# Mutating a minibinder against 3-hydroxyacyl-CoA dehydrogenase type-2

The target was 3-hydroxyacyl-CoA dehydrogenase type-2.

Target sequence: MTLPVARDLSTFGIRCVTIAPGLFRTPLLESLPEKVREFLSRQVPFPNRLGEPDEYAHLVQSIVLNKMINGETIRLDGAIRMQP

Starting binder: GYVRLLINDKNKIVPFGNKDFIKAFAKAAPKLFKELKIDNEYDMEKVLKKVLSKKDFKEFKKNRKEFIKEIKKALQ

Predicted starting complex, target first:
């Protein structure tokens, strides 16, 4: 419901942006065996690895600094796909 | 795994949503965001209380506390 919230909050100068991340090197994925992480990495078409937390933080920084990004959901997933 | 960001006109952010990603963000953000201020925003909180459902506002408050805690831990 990102766009409706962003529109409601706009008169208060508040933006709302949703990030839909793919597979990232988070605490949960760090807890998995390396073989599982390697299998998951291969599911990411490019760059054929898990995303890094600083790549995620870089997107957040870009969103903060660019006020025209608002009311949107941004996929950050290396074009991962599960089925044709 | 979604994370929502609320950003005010002074570039303050409040993320909420998936805890695993918020923890990862909290570790990475201080290194990248030294010039950005993460602040307790009473004015934003008042607006959010009016606009968000009770459930969403409770989640916002919970995630903000966790986020600040993780940032402080990462800066030690």
């Amino acid at each position: 419901m990102t766009l409706p919230v962003a529109r409601d909050l706009s008169t208060f100068g508040i933006r709302c942006v949703t990030i839909a991340p793919g597979l990232f090197r988070t605490p949960l994925l760090e807890s998995l065996p390396e073989k599982v992480r390697e299998f998951l990495s291969r599911q990411v078409p490019f760059p054929n690895r898990l995303g890094e937390p600083d790549e995620y933080a870089h997107l957040v920084q870009s969103i903060v600094l660019n006020k025209m990004i608002n009311g949107e959901t941004i996929r950050l997933d290396g074009a991962i796909r599960m089925q044709p | 795994g979604y994370v929502r960001l609320l950003i005010n006109d002074k570039n303050k952010i409040v993320p909420f949503g998936n805890k695993d990603f918020i923890k990862a963000f909290a570790k990475a953000a201080p290194k990248l965001f030294k010039e950005l201020k993460i602040d307790n925003e009473y004015d934003m909180e008042k607006v959010l209380k009016k606009v968000l459902s009770k459930k969403d506002f409770k989640e916002f408050k919970k995630n903000r506390k966790e986020f600040i805690k993780e940032i402080k831990k990462a800066l030690q």

All structures and binding outcomes here were predicted by computation, and none was measured.

## Asparagine 11 to valine

The binder's Asn11, on its second strand, rested against target Val64. The predicted effect of valine was strongly negative, and the mutant could not be placed reliably. A hydrophobic neighbour might have suited Val64, so asparagine perhaps mattered more for the binder's local fold.

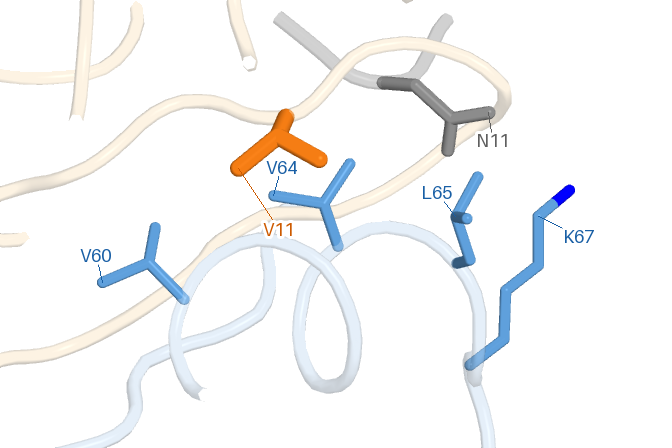
Asparagine 11 to valine, overlaid on the baseline pose near target Val60, Val64 and Lys67, with the old side chain gray, the new one orange and target residues blue. Dashes in these pictures mark polar contacts in a single prediction; the text counts only contacts that most of the models share.

## Isoleucine 7 to leucine

On the first strand, Ile7 paired its backbone with target Arg15 and touched target Val64. Leucine was expected to hurt. It kept those contacts and added target Ile63, so the cost may have lain in its weaker preference for a strand.

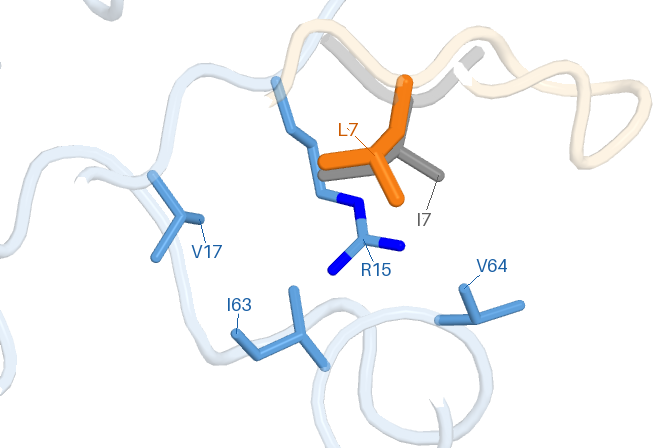
Isoleucine 7 to leucine, beside target Arg15, Ile63 and Val64.

## Aspartate 20 to asparagine and valine 47 to tryptophan

Asp20, in the first helix, hydrogen-bonded to the target's Thr26 and Leu28 backbone, while Val47, in the second, met target Phe12 and Ile14. Together the mutations had a negative predicted effect, leaving no dependable pose. A weaker hydrogen-bond acceptor or an oversized ring could have been responsible.

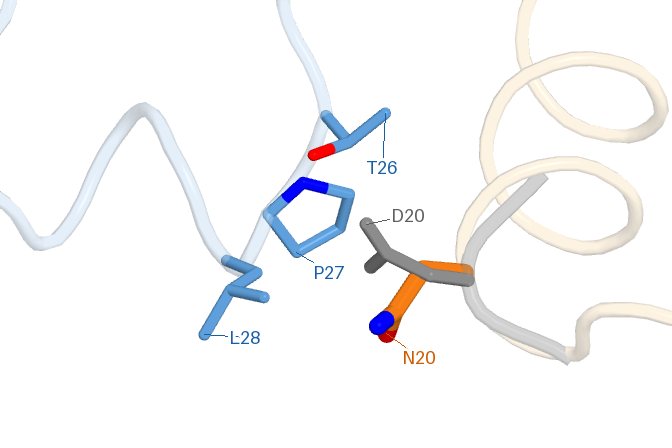
Aspartate 20 to asparagine, near target Thr26, Pro27 and Leu28.

## Leucine 36 to phenylalanine

Leu36 leaned on target Val64 from a binder loop. Phenylalanine made little predicted difference and was not kept. The ring met the same valine, apparently doing the same job, while binder Val51 picked up target Asp8.

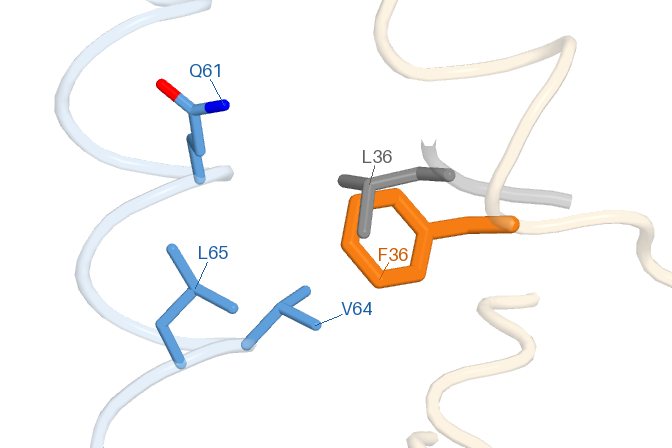
Leucine 36 to phenylalanine, with target Gln61, Val64 and Leu65.

## Phenylalanine 21 to tyrosine and phenylalanine 25 to methionine

In the first helix, Phe21 sat among target Pro21, Phe24, Thr26 and Tyr56, and Phe25 covered target Tyr56, Ala57 and Val60. The pair was predicted to be neutral, so the baseline stood. Tyrosine added a hydrogen bond to the backbone of target Gly22, but methionine retained only Tyr56. A gain and a loss may have cancelled.

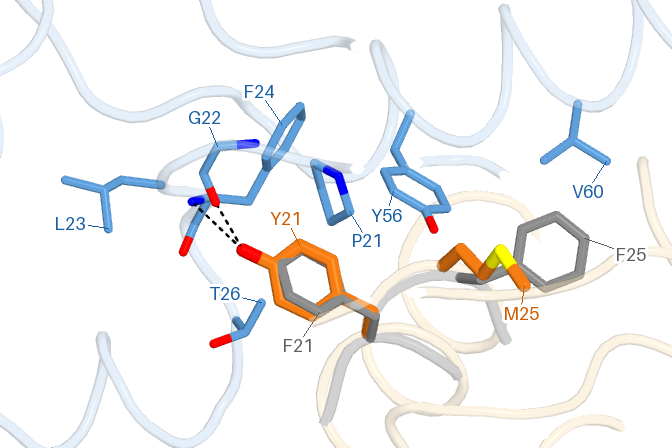
Phenylalanine 21 to tyrosine and phenylalanine 25 to methionine, with target Gly22, Phe24, Tyr56 and Val60.

## Leucine 6 to tryptophan

From the first strand, Leu6 touched target Ile14 and Cys16. Tryptophan was expected neither to help nor to hurt, and was dropped. It held Cys16 and reached target Val5 and Leu9 but gave up Ile14, plausibly an even trade.

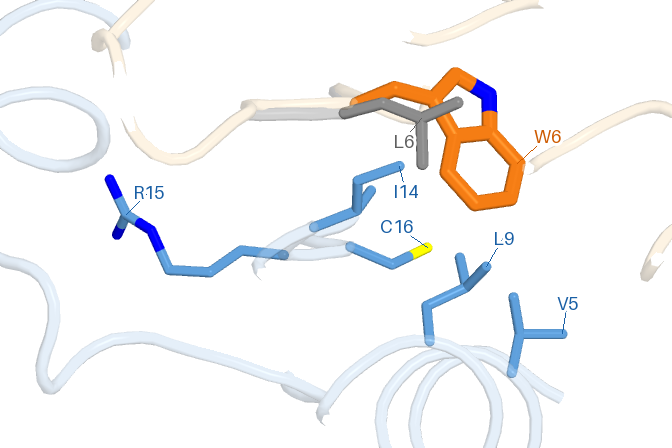
Leucine 6 to tryptophan, among target Val5, Leu9, Ile14 and Cys16.

## Valine 3 to arginine

The binder's Val3 paired its backbone with target Ile19 and lay against target Tyr56. Arginine was expected to hurt badly, and no convincing complex emerged. A long, charged side chain probably fitted poorly at this nonpolar end of the paired strand.

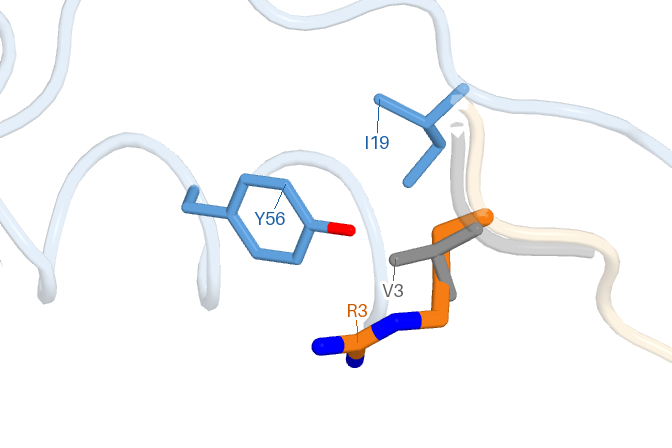
Valine 3 to arginine, near target Ile19 and Tyr56.

## Phenylalanine 25 to tryptophan

The binder's Phe25 lay across Tyr56, Ala57 and Val60 of a target helix. With tryptophan the prediction hardly moved, and the baseline stayed. The larger ring touched the same residues, suggesting room for bulk but no reward for it.

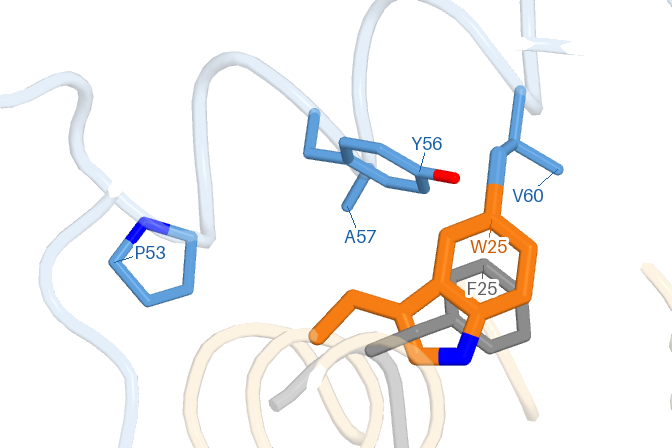
Phenylalanine 25 to tryptophan, against target Tyr56, Ala57 and Val60.

## Phenylalanine 21 to proline

The binder's Phe21 occupied the patch formed by target Pro21, Phe24, Thr26 and Tyr56. Proline had a large negative predicted effect, with no trustworthy pose. It likely both emptied that patch and distorted the binder's helix.

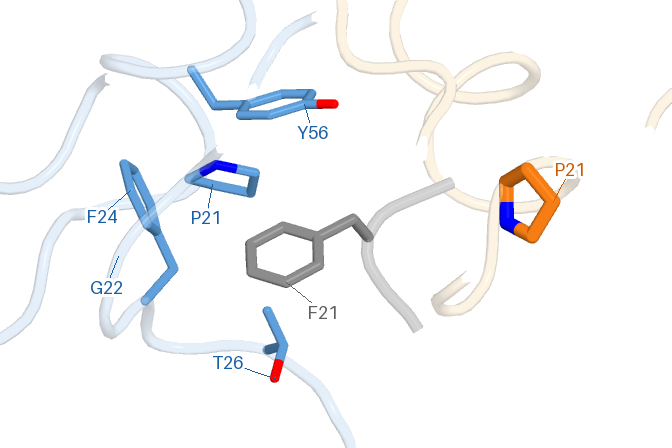
Phenylalanine 21 to proline, overlaid on the baseline pose near target Pro21, Phe24, Thr26 and Tyr56.

## Phenylalanine 25 to arginine and valine 51 to arginine

Phe25 faced target Tyr56, Ala57 and Val60, and Val51, in the second helix, touched target Leu9. The two arginines were expected to hurt severely, and the binder's position became uncertain. Burying charge against nonpolar surfaces was the likely problem, though neither mutation was tested alone.

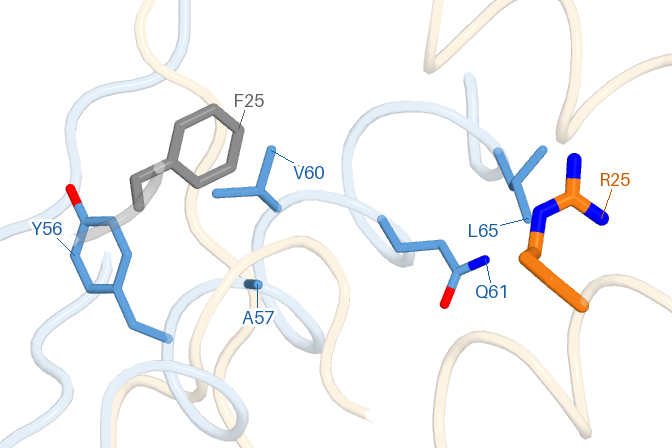
Phenylalanine 25 to arginine, overlaid on the baseline pose beside target Tyr56, Ala57 and Val60.

## Isoleucine 13 to threonine

Ile13, on the second strand, only grazed target Val60 and Val64. For threonine, the predicted effect was sharply negative, and no clear binding mode was found. Such slight contacts did not explain this; isoleucine may have supported the binder's own core.

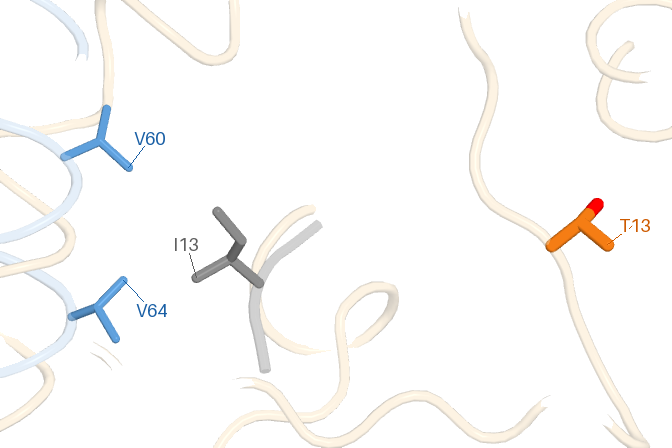
Isoleucine 13 to threonine, overlaid on the baseline pose near target Val60 and Val64.

## Isoleucine 7 to valine and valine 14 to alanine

The binder's Ile7 met target Arg15 and Val64, whereas its Val14, on the second strand, had no lasting target contact. This mutant was predicted to match the baseline and was set aside. Val7 preserved the contacts and backbone bond, and binder Leu36 gained target Gln61 and Leu65. Unlike leucine, valine shares isoleucine's strand-favoring beta branch, which may explain the tolerance.

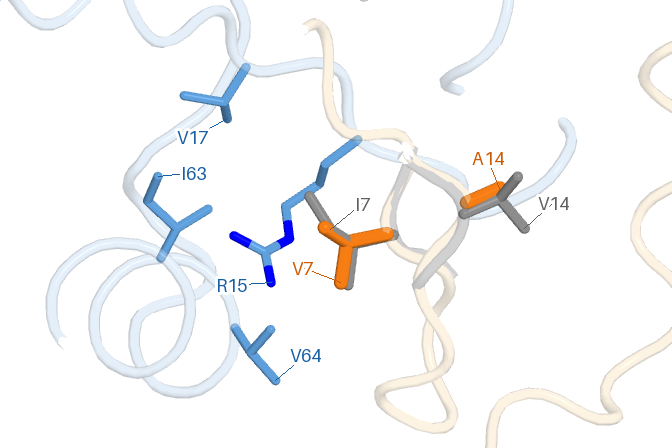
Isoleucine 7 to valine and valine 14 to alanine, with target Arg15, Val17 and Val64.

## Alanine 24 to glutamate and phenylalanine 33 to alanine

Ala24, in the first helix, was tucked against target Thr26 and Pro53; Phe33, in a binder loop, made no consistent target contact. The combination was expected to hurt, and its pose was unresolved. Glutamate may have crowded a tight spot, or losing the ring may have loosened the binder.

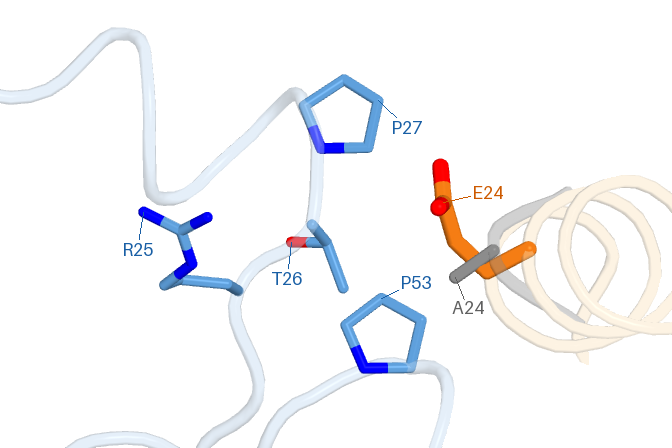
Alanine 24 to glutamate, near target Thr26, Pro27 and Pro53.

## Phenylalanine 21 to tyrosine and leucine 48 to isoleucine

Phe21 contacted target Pro21, Phe24, Thr26 and Tyr56, while Leu48, in the second helix, reached target Leu9. The predicted effect was positive, and this mutant became the baseline. Tyr21 kept the ring contacts and again bonded to the backbone of target Gly22, while Ile48 withdrew from the target. Binder Leu32, Phe33 and Val51 gained target His58, Val64 and Asp8, respectively. The hydrogen bond plausibly contributed, but neither mutation was isolated.

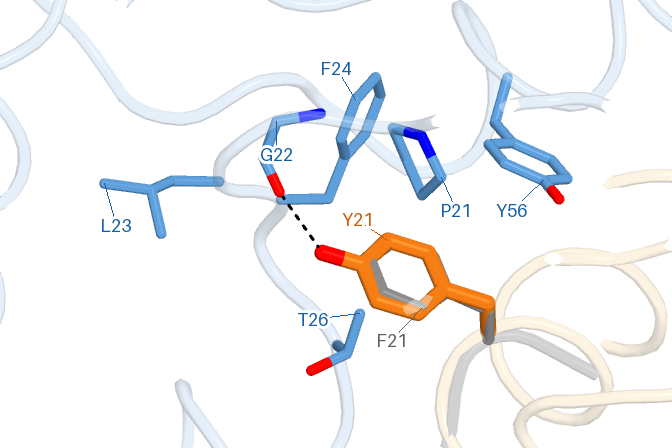
Phenylalanine 21 to tyrosine, among target Pro21, Gly22, Phe24, Thr26 and Tyr56.

## Alanine 28 to lysine

Ala28, in the first helix, sat against target Pro53. Lysine was expected to hurt greatly relative to the new baseline. It also reached target Asp54, but binder Leu32 lost target Ala57 and His58, and binder Leu5 lost target Ile19. Despite the nearby opposite charge, its length may have pushed the binder out of position.

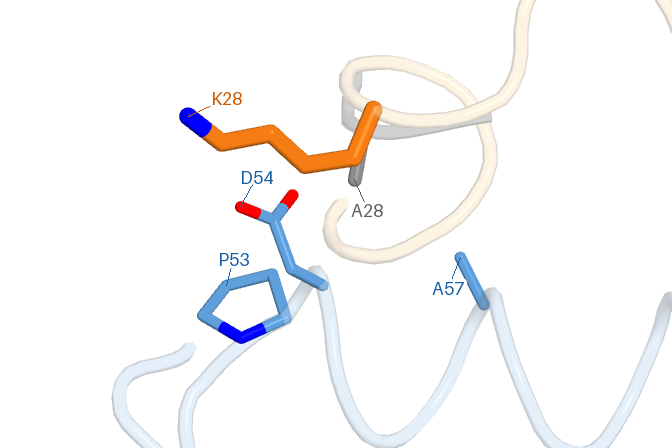
Alanine 28 to lysine, beside target Pro53, Asp54 and Ala57.

## Lysine 27 to tyrosine

Lys27, in the same helix, had no stable partner on the target. Tyrosine's predicted effect was strongly negative. It found no partner either, yet contacts shifted: binder Leu5 and Ile7 lost target Ile19 and Val64, respectively, while binder Leu52 and Asp56 gained target Phe12. The binder may have tilted, though no local contact showed why.

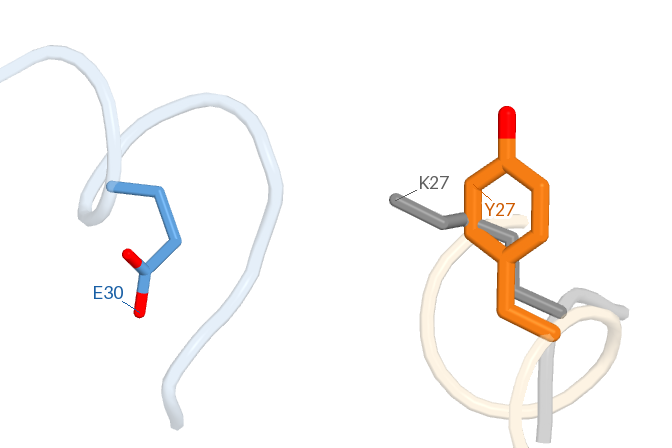
Lysine 27 to tyrosine, near target Glu30.

## Leucine 6 to phenylalanine

In this baseline, binder Leu6 touched only target Cys16. Phenylalanine was expected to help, and it was kept. Its ring spanned target Leu9, Ile14 and Cys16. Elsewhere, binder Lys23 gained target Pro27, while binder Val3 and Val51 lost target Tyr56 and Asp8. Phenylalanine seemed to fit this hydrophobic patch better than tryptophan, which had missed Ile14, albeit on the earlier baseline.

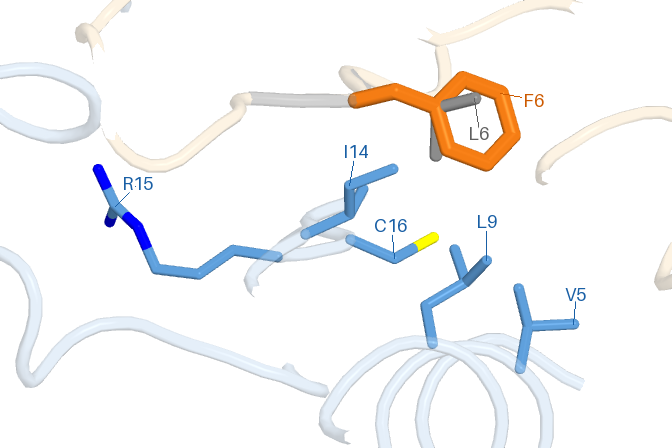
Leucine 6 to phenylalanine, among target Leu9, Ile14 and Cys16.

## The final design and what the target wants

The best design carried leucine 6 to phenylalanine, phenylalanine 21 to tyrosine and leucine 48 to isoleucine. Its predicted binding was far better than the starting design's, with a confidently modelled interface.

Final binder: GYVRLFINDKNKIVPFGNKDYIKAFAKAAPKLFKELKIDNEYDMEKVIKKVLSKKDFKEFKKNRKEFIKEIKKALQ

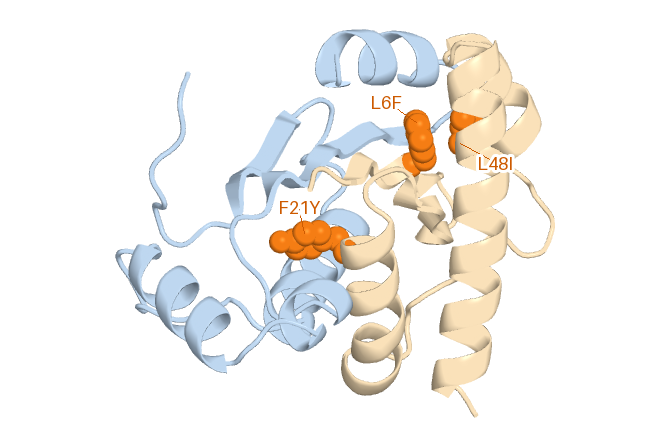
The final complex, with the target pale blue, the binder pale orange and the mutated side chains as orange spheres.

The predictions favored a binder strand whose positions 3, 5 and 7 paired with the backbone of target Ile19, Val17 and Arg15. Its side chains were best kept hydrophobic: valine at 3, leucine at 5, phenylalanine at 6 and a beta-branched residue at 7.

On the first helix, the favored arrangement had Asp20 bonding to target Thr26 and Leu28, Tyr21 bonding to the backbone of target Gly22 and Phe24, an aromatic ring at 25, and small residues at 24 and 28. On the second, nonpolar Met44, Val47 and Val51 covered the patch around target Leu9, Phe12 and Ile14.

The predictions argued against proline at binder position 21 and long charged residues at 3 and 28, and, from paired mutations only, at 24, 25 and 51. They also favored retaining the binder's Asn11, Ile13 and Lys27, where substitutions were costly despite little or no target contact.